Biochemist: A cysteine between two glycines in a loop stands out at this site on the target, an SMI1/KNR4 family protein from Acetomicrobium. Our partner for it is an 82-residue minibinder.

The target sequence is: MKWINFSSPITKDDVLFVEKETGLMLPEDYVVCVLQHNGGTPIPSGLPDIETEIDHLHSLNKEDEDFVLIYYRLFEKESNGLLFPFGSDGCGNYFCFLYKNKKDKNPTVVFYDHEVQRITFLALTFSDLLNSLVDE

The starting binder is: RGRFKYSFVQDPNGKTRTLALEYLAPNEDIYAKRFERMVRYLIKKAKSLGYSVEVEEEKKEFEENGEKLVLRTAILHEKKIN

Co-folded model of the target and the binder:
């Protein structure tokens, strides 16, 4: 798997800041990924089940235009702070962690479709999502 | 660069809309395939929501700071089927 189009670099302090502001525990596989590829685009990027693709991960750097908390706050009230939009398809839809509660260490991955305002299950983990990406 | 830019204008009555997808990337097949996949997704999505779709695509090649780039644009003209 190749990554392109990186945002500003981040450190563990940026991760901790996001966890503090949301009250969520971010999955370790996602954290390892963004420490190396903040705001990146995975290649391949295609998701055959929903027939779209990952355009990019949102940035954990608070100075970036695509700072992840901008998107977290869009859904914070209606999701009780349990939906964490970590990426986008570039067309107003989001790839999100869905938490059962603030102490959940194993959020699932869901897709938010803005056209019908519906969440669809994608994967059990961030790594499973990435392993499902195809070139076609 | 390397990221999709998406916008749309919807008629106030909700019966027509025009979607624009722009993609600026290096001149490589992997980026062309990403653009083509997203256009197919947008067409399928529009049809599933009850729209007919006409698509205009444009491709412009140029160079910036010694790098060969391609700007791909798709304009989707969508009309609600009843």
């Amino acid at each position: 798997m190749k990554w392109i189009n990186f945002s500003s670099p981040i450190t563990k302090d940026d991760v901790l800041f996001v966890e503090k502001e949301t009250g969520l525990m971010l999955p370790e596989d996602y954290v390892v990924c963004v420490l190396q590829h903040n705001g990146g685009t995975p290649i391949p990027s295609g998701l055959p089940d929903i027939e779209t693709e990952i355009d990019h991960l949102h940035s954990l750097n608070k100075e970036d235009e695509d700072f992840v908390l901008i998107y977290y706050r869009l859904f914070e009230k209606e999701s009780n702070g349990l939906l964490f939009p970590f990426g986008s398809d570039g067309c107003g839809n989001y790839f999100c962690f869905l938490y059962k509660n603030k102490k959940d260490k194993n959020p699932t991955v869901v897709f938010y479709d803005h056209e019908v305002q519906r969440i669809t299950f994608l994967a059990l983990t961030f790594s499973d999502l990435l392993n499902s990406l195809v070139d076609e | 660069r390397g990221r999709f830019k998406y916008s749309f204008v919807q008629d106030p009555n909700g019966k027509t809309r025009t979607l624009a997808l722009e993609y600026l990337a290096p001149n490589e097949d992997i980026y062309a395939k990403r653009f083509e996949r997203m256009v197919r997704y947008l067409i399928k999505k529009a049809k599933s929501l009850g729209y007919s779709v006409e698509v205009e695509e444009e491709k412009k090649e140029f160079e910036e700071n010694g790098e060969k780039l391609v700007l791909r644009t798709a304009i989707l003209h969508e009309k609600k089927i009843n």

Structural biologist: That is the target's Cys91, and acidic residues surround it. Every structure and binding outcome we discuss is computed, not measured.

Biochemist: Does R1S+M38Q reduce the binder's predicted affinity?

Structural biologist: No, it seems to increase greatly, making this the best design so far. In the binder's first helix, Met38 lies against the target's Glu53, Asp89 and Cys91. Glutamine has similar reach but adds hydrogen bonds to Thr52 and the backbones of Glu53 and Asp89, which plausibly suits this polar spot. Ser1 gives up a backbone hydrogen bond to the target's Asn5. Neither substitution appears alone, so the credit is shared.

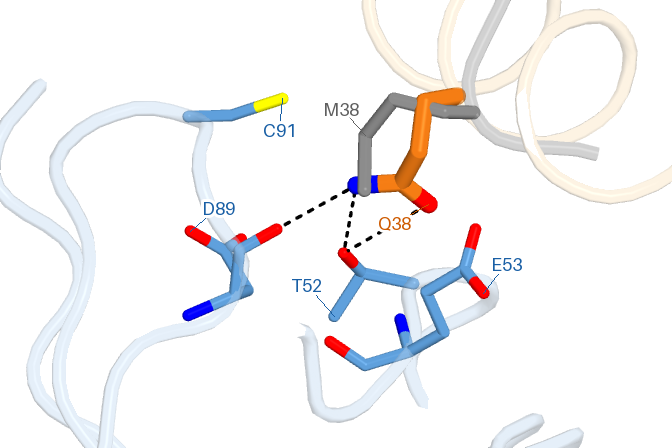
M38Q beside Thr52, Glu53, Asp89 and Cys91, with the old side chain gray, the new one orange and target residues blue. The close-ups each come from a single predicted structure, whose polar contacts are dashed; only those that persist from model to model count as bonds in the text.

Biochemist: Where does G2I+T18I stand against that design?

Structural biologist: Far behind in the predictions, with no reliable docking. The binder's Gly2 had a backbone hydrogen bond to the target's Asn5, while Thr18, on the second strand, had no lasting contact. Branched isoleucine might constrain the terminal loop, but the cause is unclear.

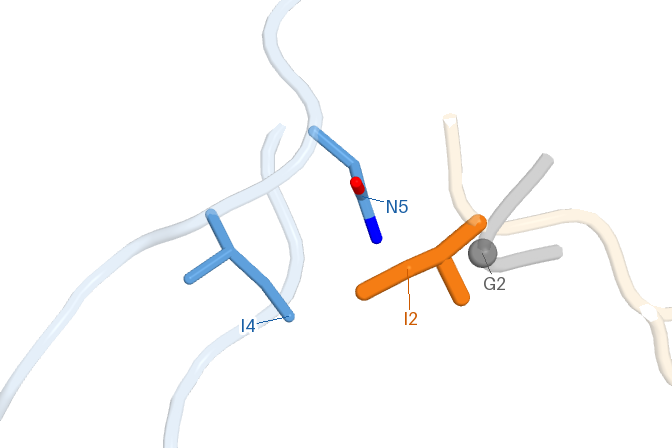
G2I near the target's Ile4 and Asn5, overlaid on the earlier pose.

Biochemist: Hypothetically, would F4Y+Q38S make binding worse or better?

Structural biologist: Much worse, by prediction. The binder shifts, and Tyr4 loses phenylalanine's contact with the target's Glu53 and its backbone hydrogen bond to Asp55. Ser38 is probably too short to reach glutamine's hydrogen-bond partners.

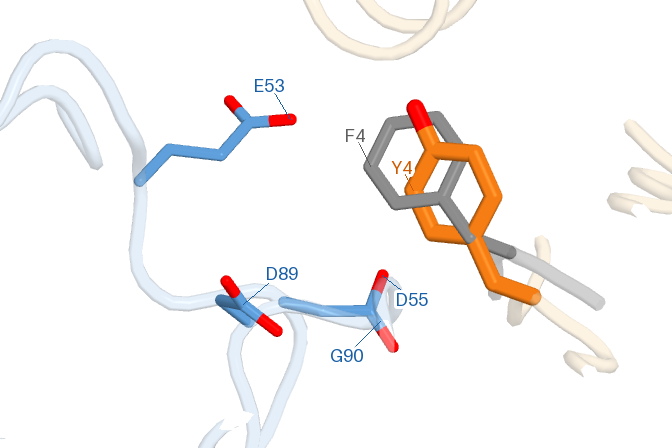
F4Y with the target's Glu53, Asp55, Asp89 and Gly90.

Biochemist: Does R3K+I30L+Y41D improve affinity?

Structural biologist: No, predicted affinity drops sharply, and no convincing complex forms. The binder's Arg3 had hydrogen bonds to the target's Ser7 and Gly39 and a salt bridge to Asp66, a network lysine may struggle to reproduce. On the helix, Ile30 touched the target's Ile43, and Tyr41 lay against Glu51 and Thr52 while bonding to Asn93. Aspartate there could be repelled by Glu51.

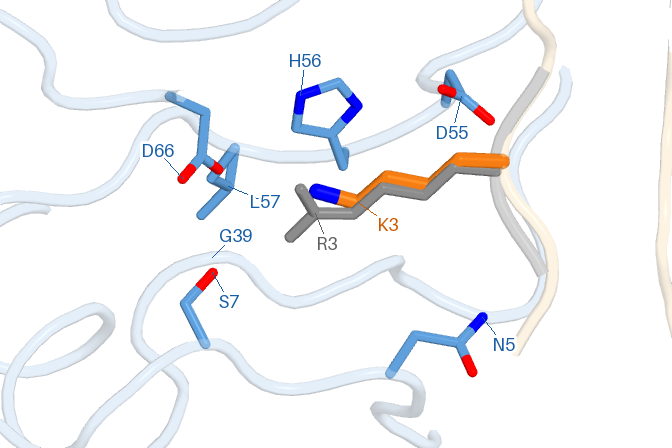
R3K overlaid on the earlier pose, near the target's Ser7, Gly39, His56 and Asp66.

Biochemist: Is Y31K+K45R bad news for binding?

Structural biologist: Yes, very bad in the model, which cannot place the binder reliably. Its Tyr31 had covered the target's Ile4, and Lys45 had paired with Asp113. Lysine is probably a poor replacement for a ring against a hydrophobic residue, though either substitution could matter.

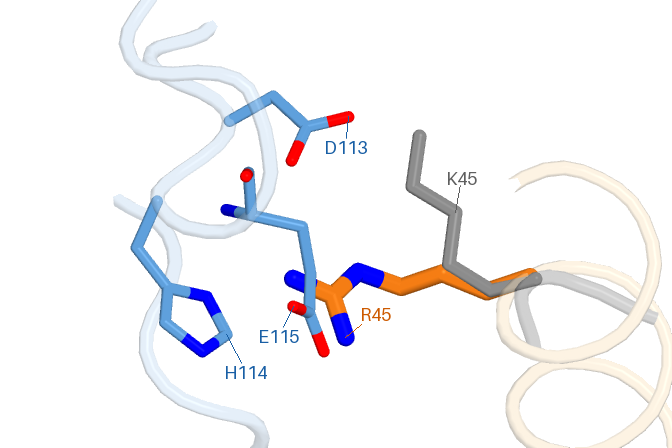
K45R overlaid on the earlier pose, beside the target's Asp113, His114 and Glu115.

Biochemist: Does R3A+F4Y reduce affinity?

Structural biologist: Yes, predicted affinity falls steeply. Ala3 keeps none of arginine's contacts, and the binder's Arg34 loses hydrogen bonds to the target's Ser45 and Ile54. Tyr4 gains one to Glu53, apparently too little compensation. Both mutants containing Tyr4 fare poorly, but each also removes another polar network.

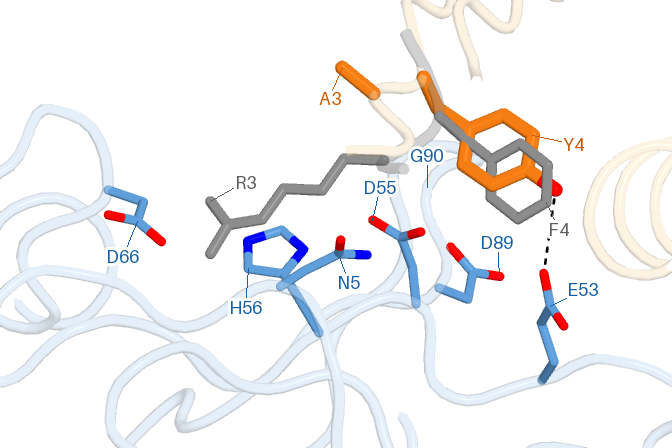
R3A+F4Y with target residues including Glu53, Asp55, His56 and Asp66.

Biochemist: How does L42V+L49I compare with the best design so far?

Structural biologist: It is computed to be far behind. Shorter Val42 only grazes the target's Cys91, which leucine rested against, while Ile49 still meets Glu115. The binder's Arg34, Arg37 and Gln38 all lose contacts with Glu53, so two beta-branched residues may be unsettling the helix.

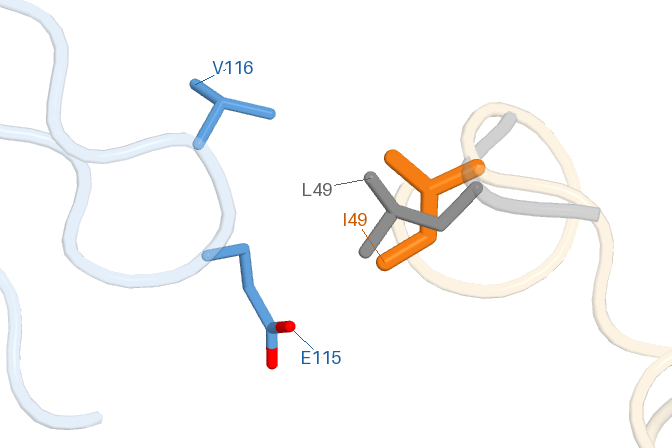
L49I beside the target's Glu115 and Val116.

Biochemist: Would R17S+K44S make binding worse or better?

Structural biologist: Far worse, the prediction says, with no dependable binding mode. The binder's Arg17, on the second strand, had a salt bridge to the target's Glu115, and helical Lys44 had one to Glu51. Serine offers neither charge nor reach, a likely handicap on this acidic surface.

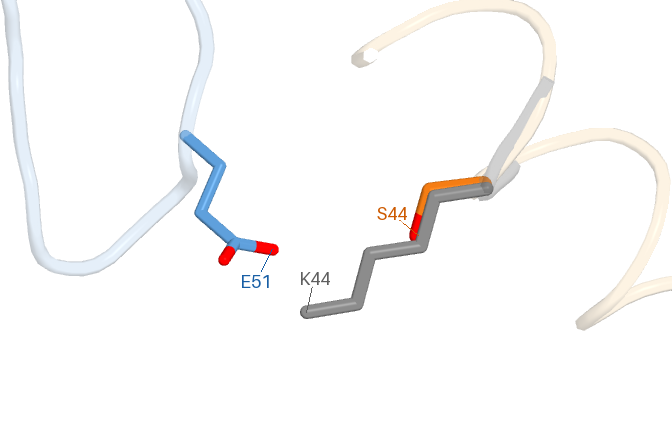
K44S near the target's Glu51, overlaid on the earlier pose.

Biochemist: Does G2S+L42A+L49F improve affinity?

Structural biologist: No, the modelled affinity drops a long way. Ser2 keeps the backbone bond to the target's Asn5, and Phe49 reaches Val116 as well as Glu115. But Ala42 leaves Cys91, and several binder residues lose touch with Glu53, which may outweigh the gains.

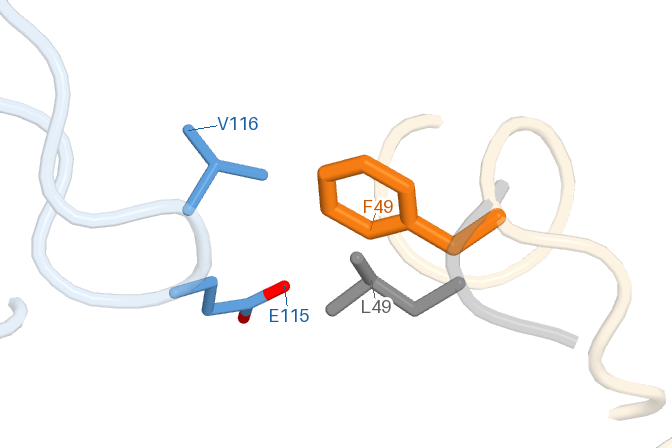
L49F with the target's Glu115 and Val116.

Biochemist: Is R37T+L42M bad news?

Structural biologist: Neither good nor bad by prediction, so it isn't kept. Thr37 still touches the target's Glu53 but loses arginine's salt bridge to it and hydrogen bond to Asp135. Met42 hardly meets Cys91. New contacts, including the binder's Phe8 with the target's His114, may compensate. Neither that bridge nor close contact from position 42 looks indispensable.

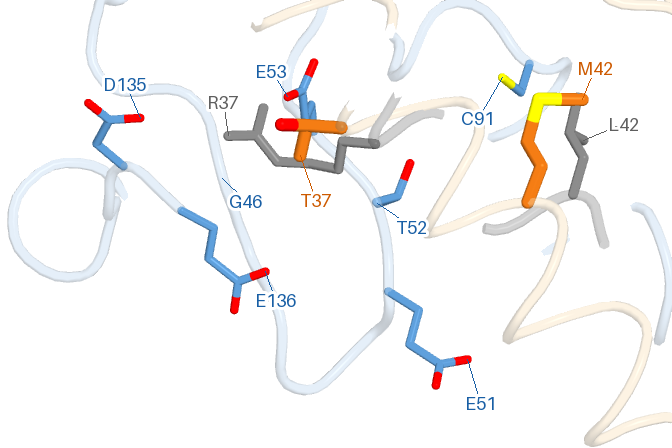
R37T+L42M with target residues including Glu53, Cys91, Asp135 and Glu136.

Biochemist: Does I30F reduce affinity?

Structural biologist: Yes, it seems to decrease in the model. Phe30 still touches the target's Ile43, but the binder's Arg34, one helical turn away, loses its hydrogen bond to Ser45 and some contact with Glu53. The larger ring may disturb that neighbor.

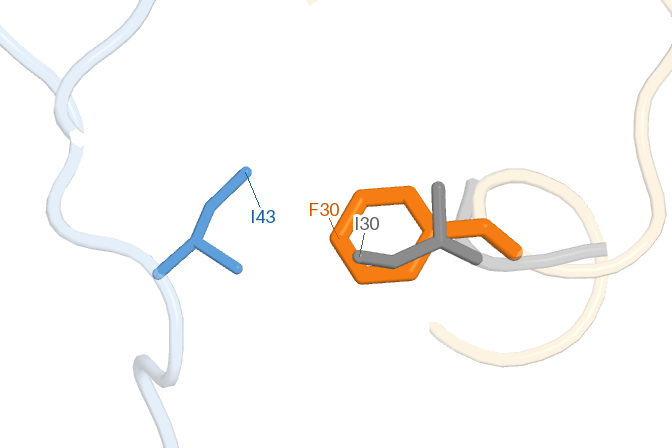
I30F against the target's Ile43.

Biochemist: Where does Y23R stand?

Structural biologist: Ahead in predicted binding, and it becomes the best design so far. Tyr23, on the binder's second strand, had no lasting target contact, whereas arginine forms a salt bridge with the target's Asp55. That charge pairing probably explains the gain, even though the binder's Gly2 and Arg3 lose hydrogen bonds.

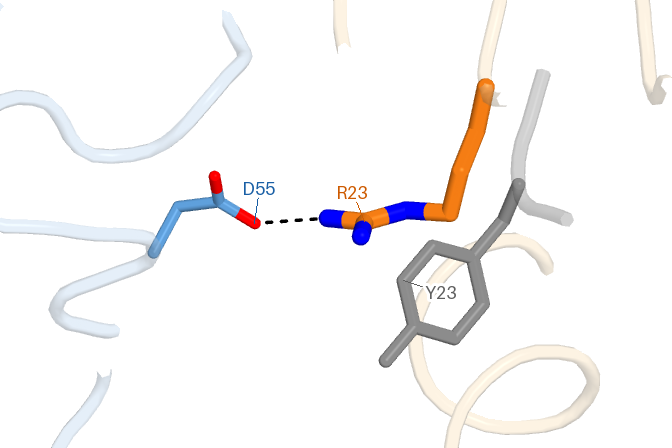
Y23R with the target's Asp55.

Biochemist: Would F4I make this new design worse or better?

Structural biologist: Much worse, computationally. The binder's Phe4 lay against the target's Gly90; isoleucine touches Asp55 instead, and the binder docks differently. This loop position seems sensitive to side-chain shape.

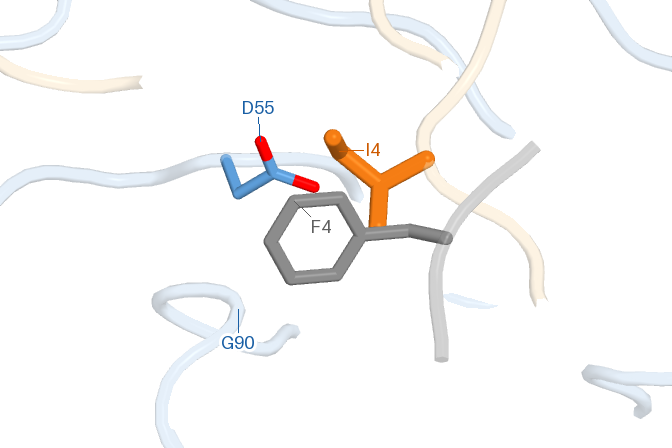
F4I near the target's Asp55 and Gly90.

Biochemist: Does F8K improve affinity?

Structural biologist: No, predicted affinity drops heavily. On the binder's first strand, Phe8 rested against the target's His114. Lysine trades that for a salt bridge to Glu65, and the binder's Leu49 loses Val116. An extra charge pair apparently cannot replace the ring.

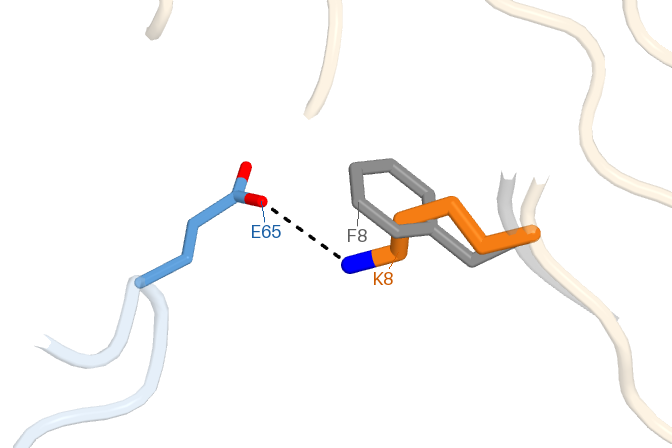
F8K and the target's Glu65, with the old binder overlaid on the new pose.

Biochemist: Is R23N+R34E+L42V bad news?

Structural biologist: Yes, severely so in the prediction, which finds no trustworthy arrangement. Asn23 cannot form the salt bridge to the target's Asp55, Glu34 puts a negative charge where arginine paired with Glu53, and Val42 shortens a side chain touching Cys91. Repulsion is a plausible cause, but it isn't isolated.

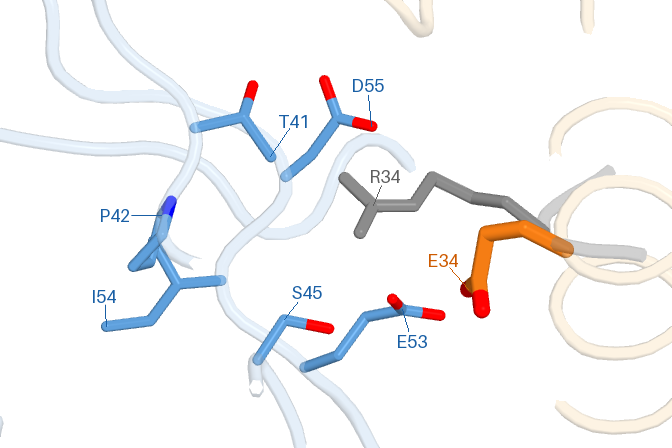
R34E overlaid on the earlier pose, near the target's Ser45, Glu53, Ile54 and Asp55.

Biochemist: Does K45R alone reduce affinity?

Structural biologist: Yes, predicted affinity decreases. Arg45 keeps the salt bridge to the target's Asp113 and adds contact with Glu115, while the binder's Leu49 loses Val116. Those contacts don't clearly explain the decline.

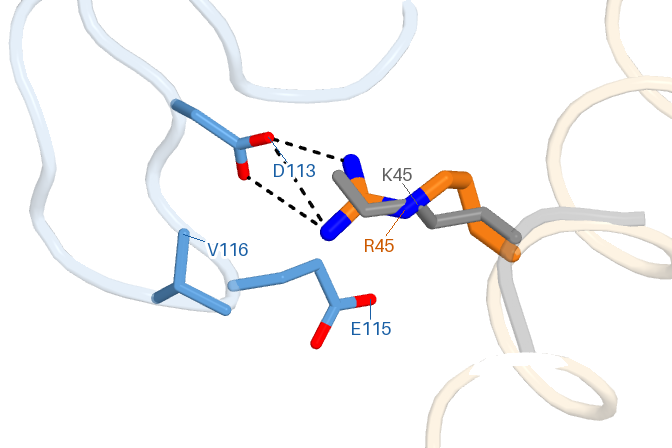
K45R with the target's Asp113, Glu115 and Val116.

Biochemist: Where does G2A+F4P+R34K stand?

Structural biologist: It is predicted to be ahead, and becomes the best design so far. Ala2 restores the backbone bond to the target's Asn5, Pro4 touches both Asp55 and Gly90, and the binder's Arg3 regains its bonds to Ser7 and Gly39. Alanine and proline may stiffen the loop in a useful shape. Lys34 retains the links to the target's Ser45 and Glu53 and adds a hydrogen bond to Ile54's backbone. Their separate contributions are unknown.

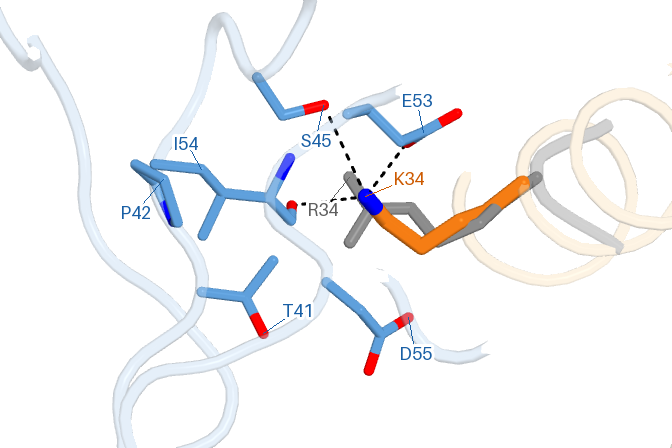
R34K with target residues including Ser45, Glu53, Ile54 and Asp55.

Biochemist: Would A2Q+R3H make binding worse or better?

Structural biologist: Neither, by prediction, so it isn't adopted. Gln2 touches the target's Asn5 without the backbone bond. His3 loses the bonds to Asn5 and Ser7, but keeps Gly39 and His56 and hydrogen-bonds to Asp66 in place of the salt bridge. That may preserve enough of the network.

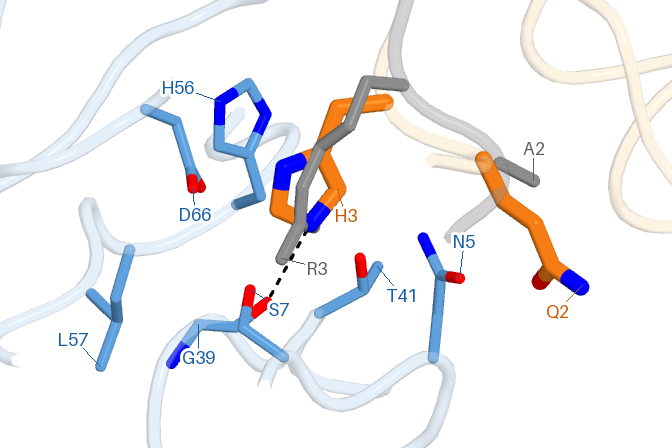
A2Q+R3H with target residues including Asn5, Gly39, His56 and Asp66.

Biochemist: Which design is best overall?

Structural biologist: The one carrying R1S+G2A+F4P+Y23R+R34K+M38Q, with a confidently modelled interface and far better predicted binding than the start.

Its sequence is: SARPKYSFVQDPNGKTRTLALERLAPNEDIYAKKFERQVRYLIKKAKSLGYSVEVEEEKKEFEENGEKLVLRTAILHEKKIN

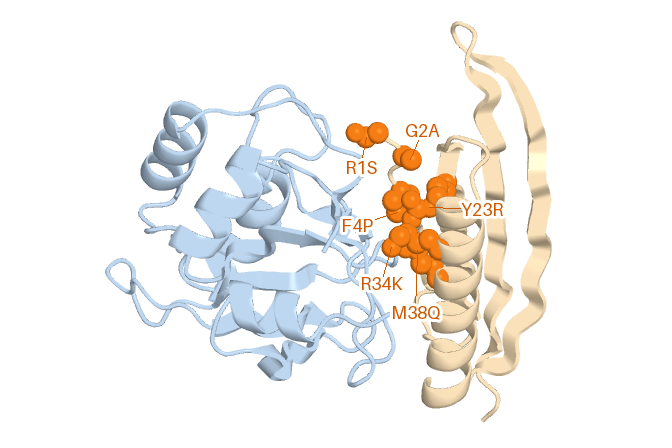
The final complex, target pale blue and binder pale orange, with side chains that differ from the start as orange spheres.

Biochemist: What does this target want from a binder?

Structural biologist: The predictions favor positive side chains facing its acids. The binder's Arg23 pairs with Asp55, the clearest individual gain, while Arg17 meets Glu115, Lys34 meets Glu53, Lys44 meets Glu51 and Lys45 meets Asp113. The best design also has glutamine at binder position 38 to hydrogen-bond beside the target's Cys91, with Tyr41 and Leu42 covering that cysteine. Its terminal loop uses proline at 4 and arginine at 3, where histidine seems tolerated. Around these, the predictions favor keeping the binder's Phe8 against the target's His114, Ile30 against Ile43 and Tyr31 against Ile4.

They disfavor F4I, F8K, I30F and K45R individually. Less certainly, since these come in combinations, they argue against acids at binder positions 34 and 41 and short side chains at 3, 17, 38, 42 and 44.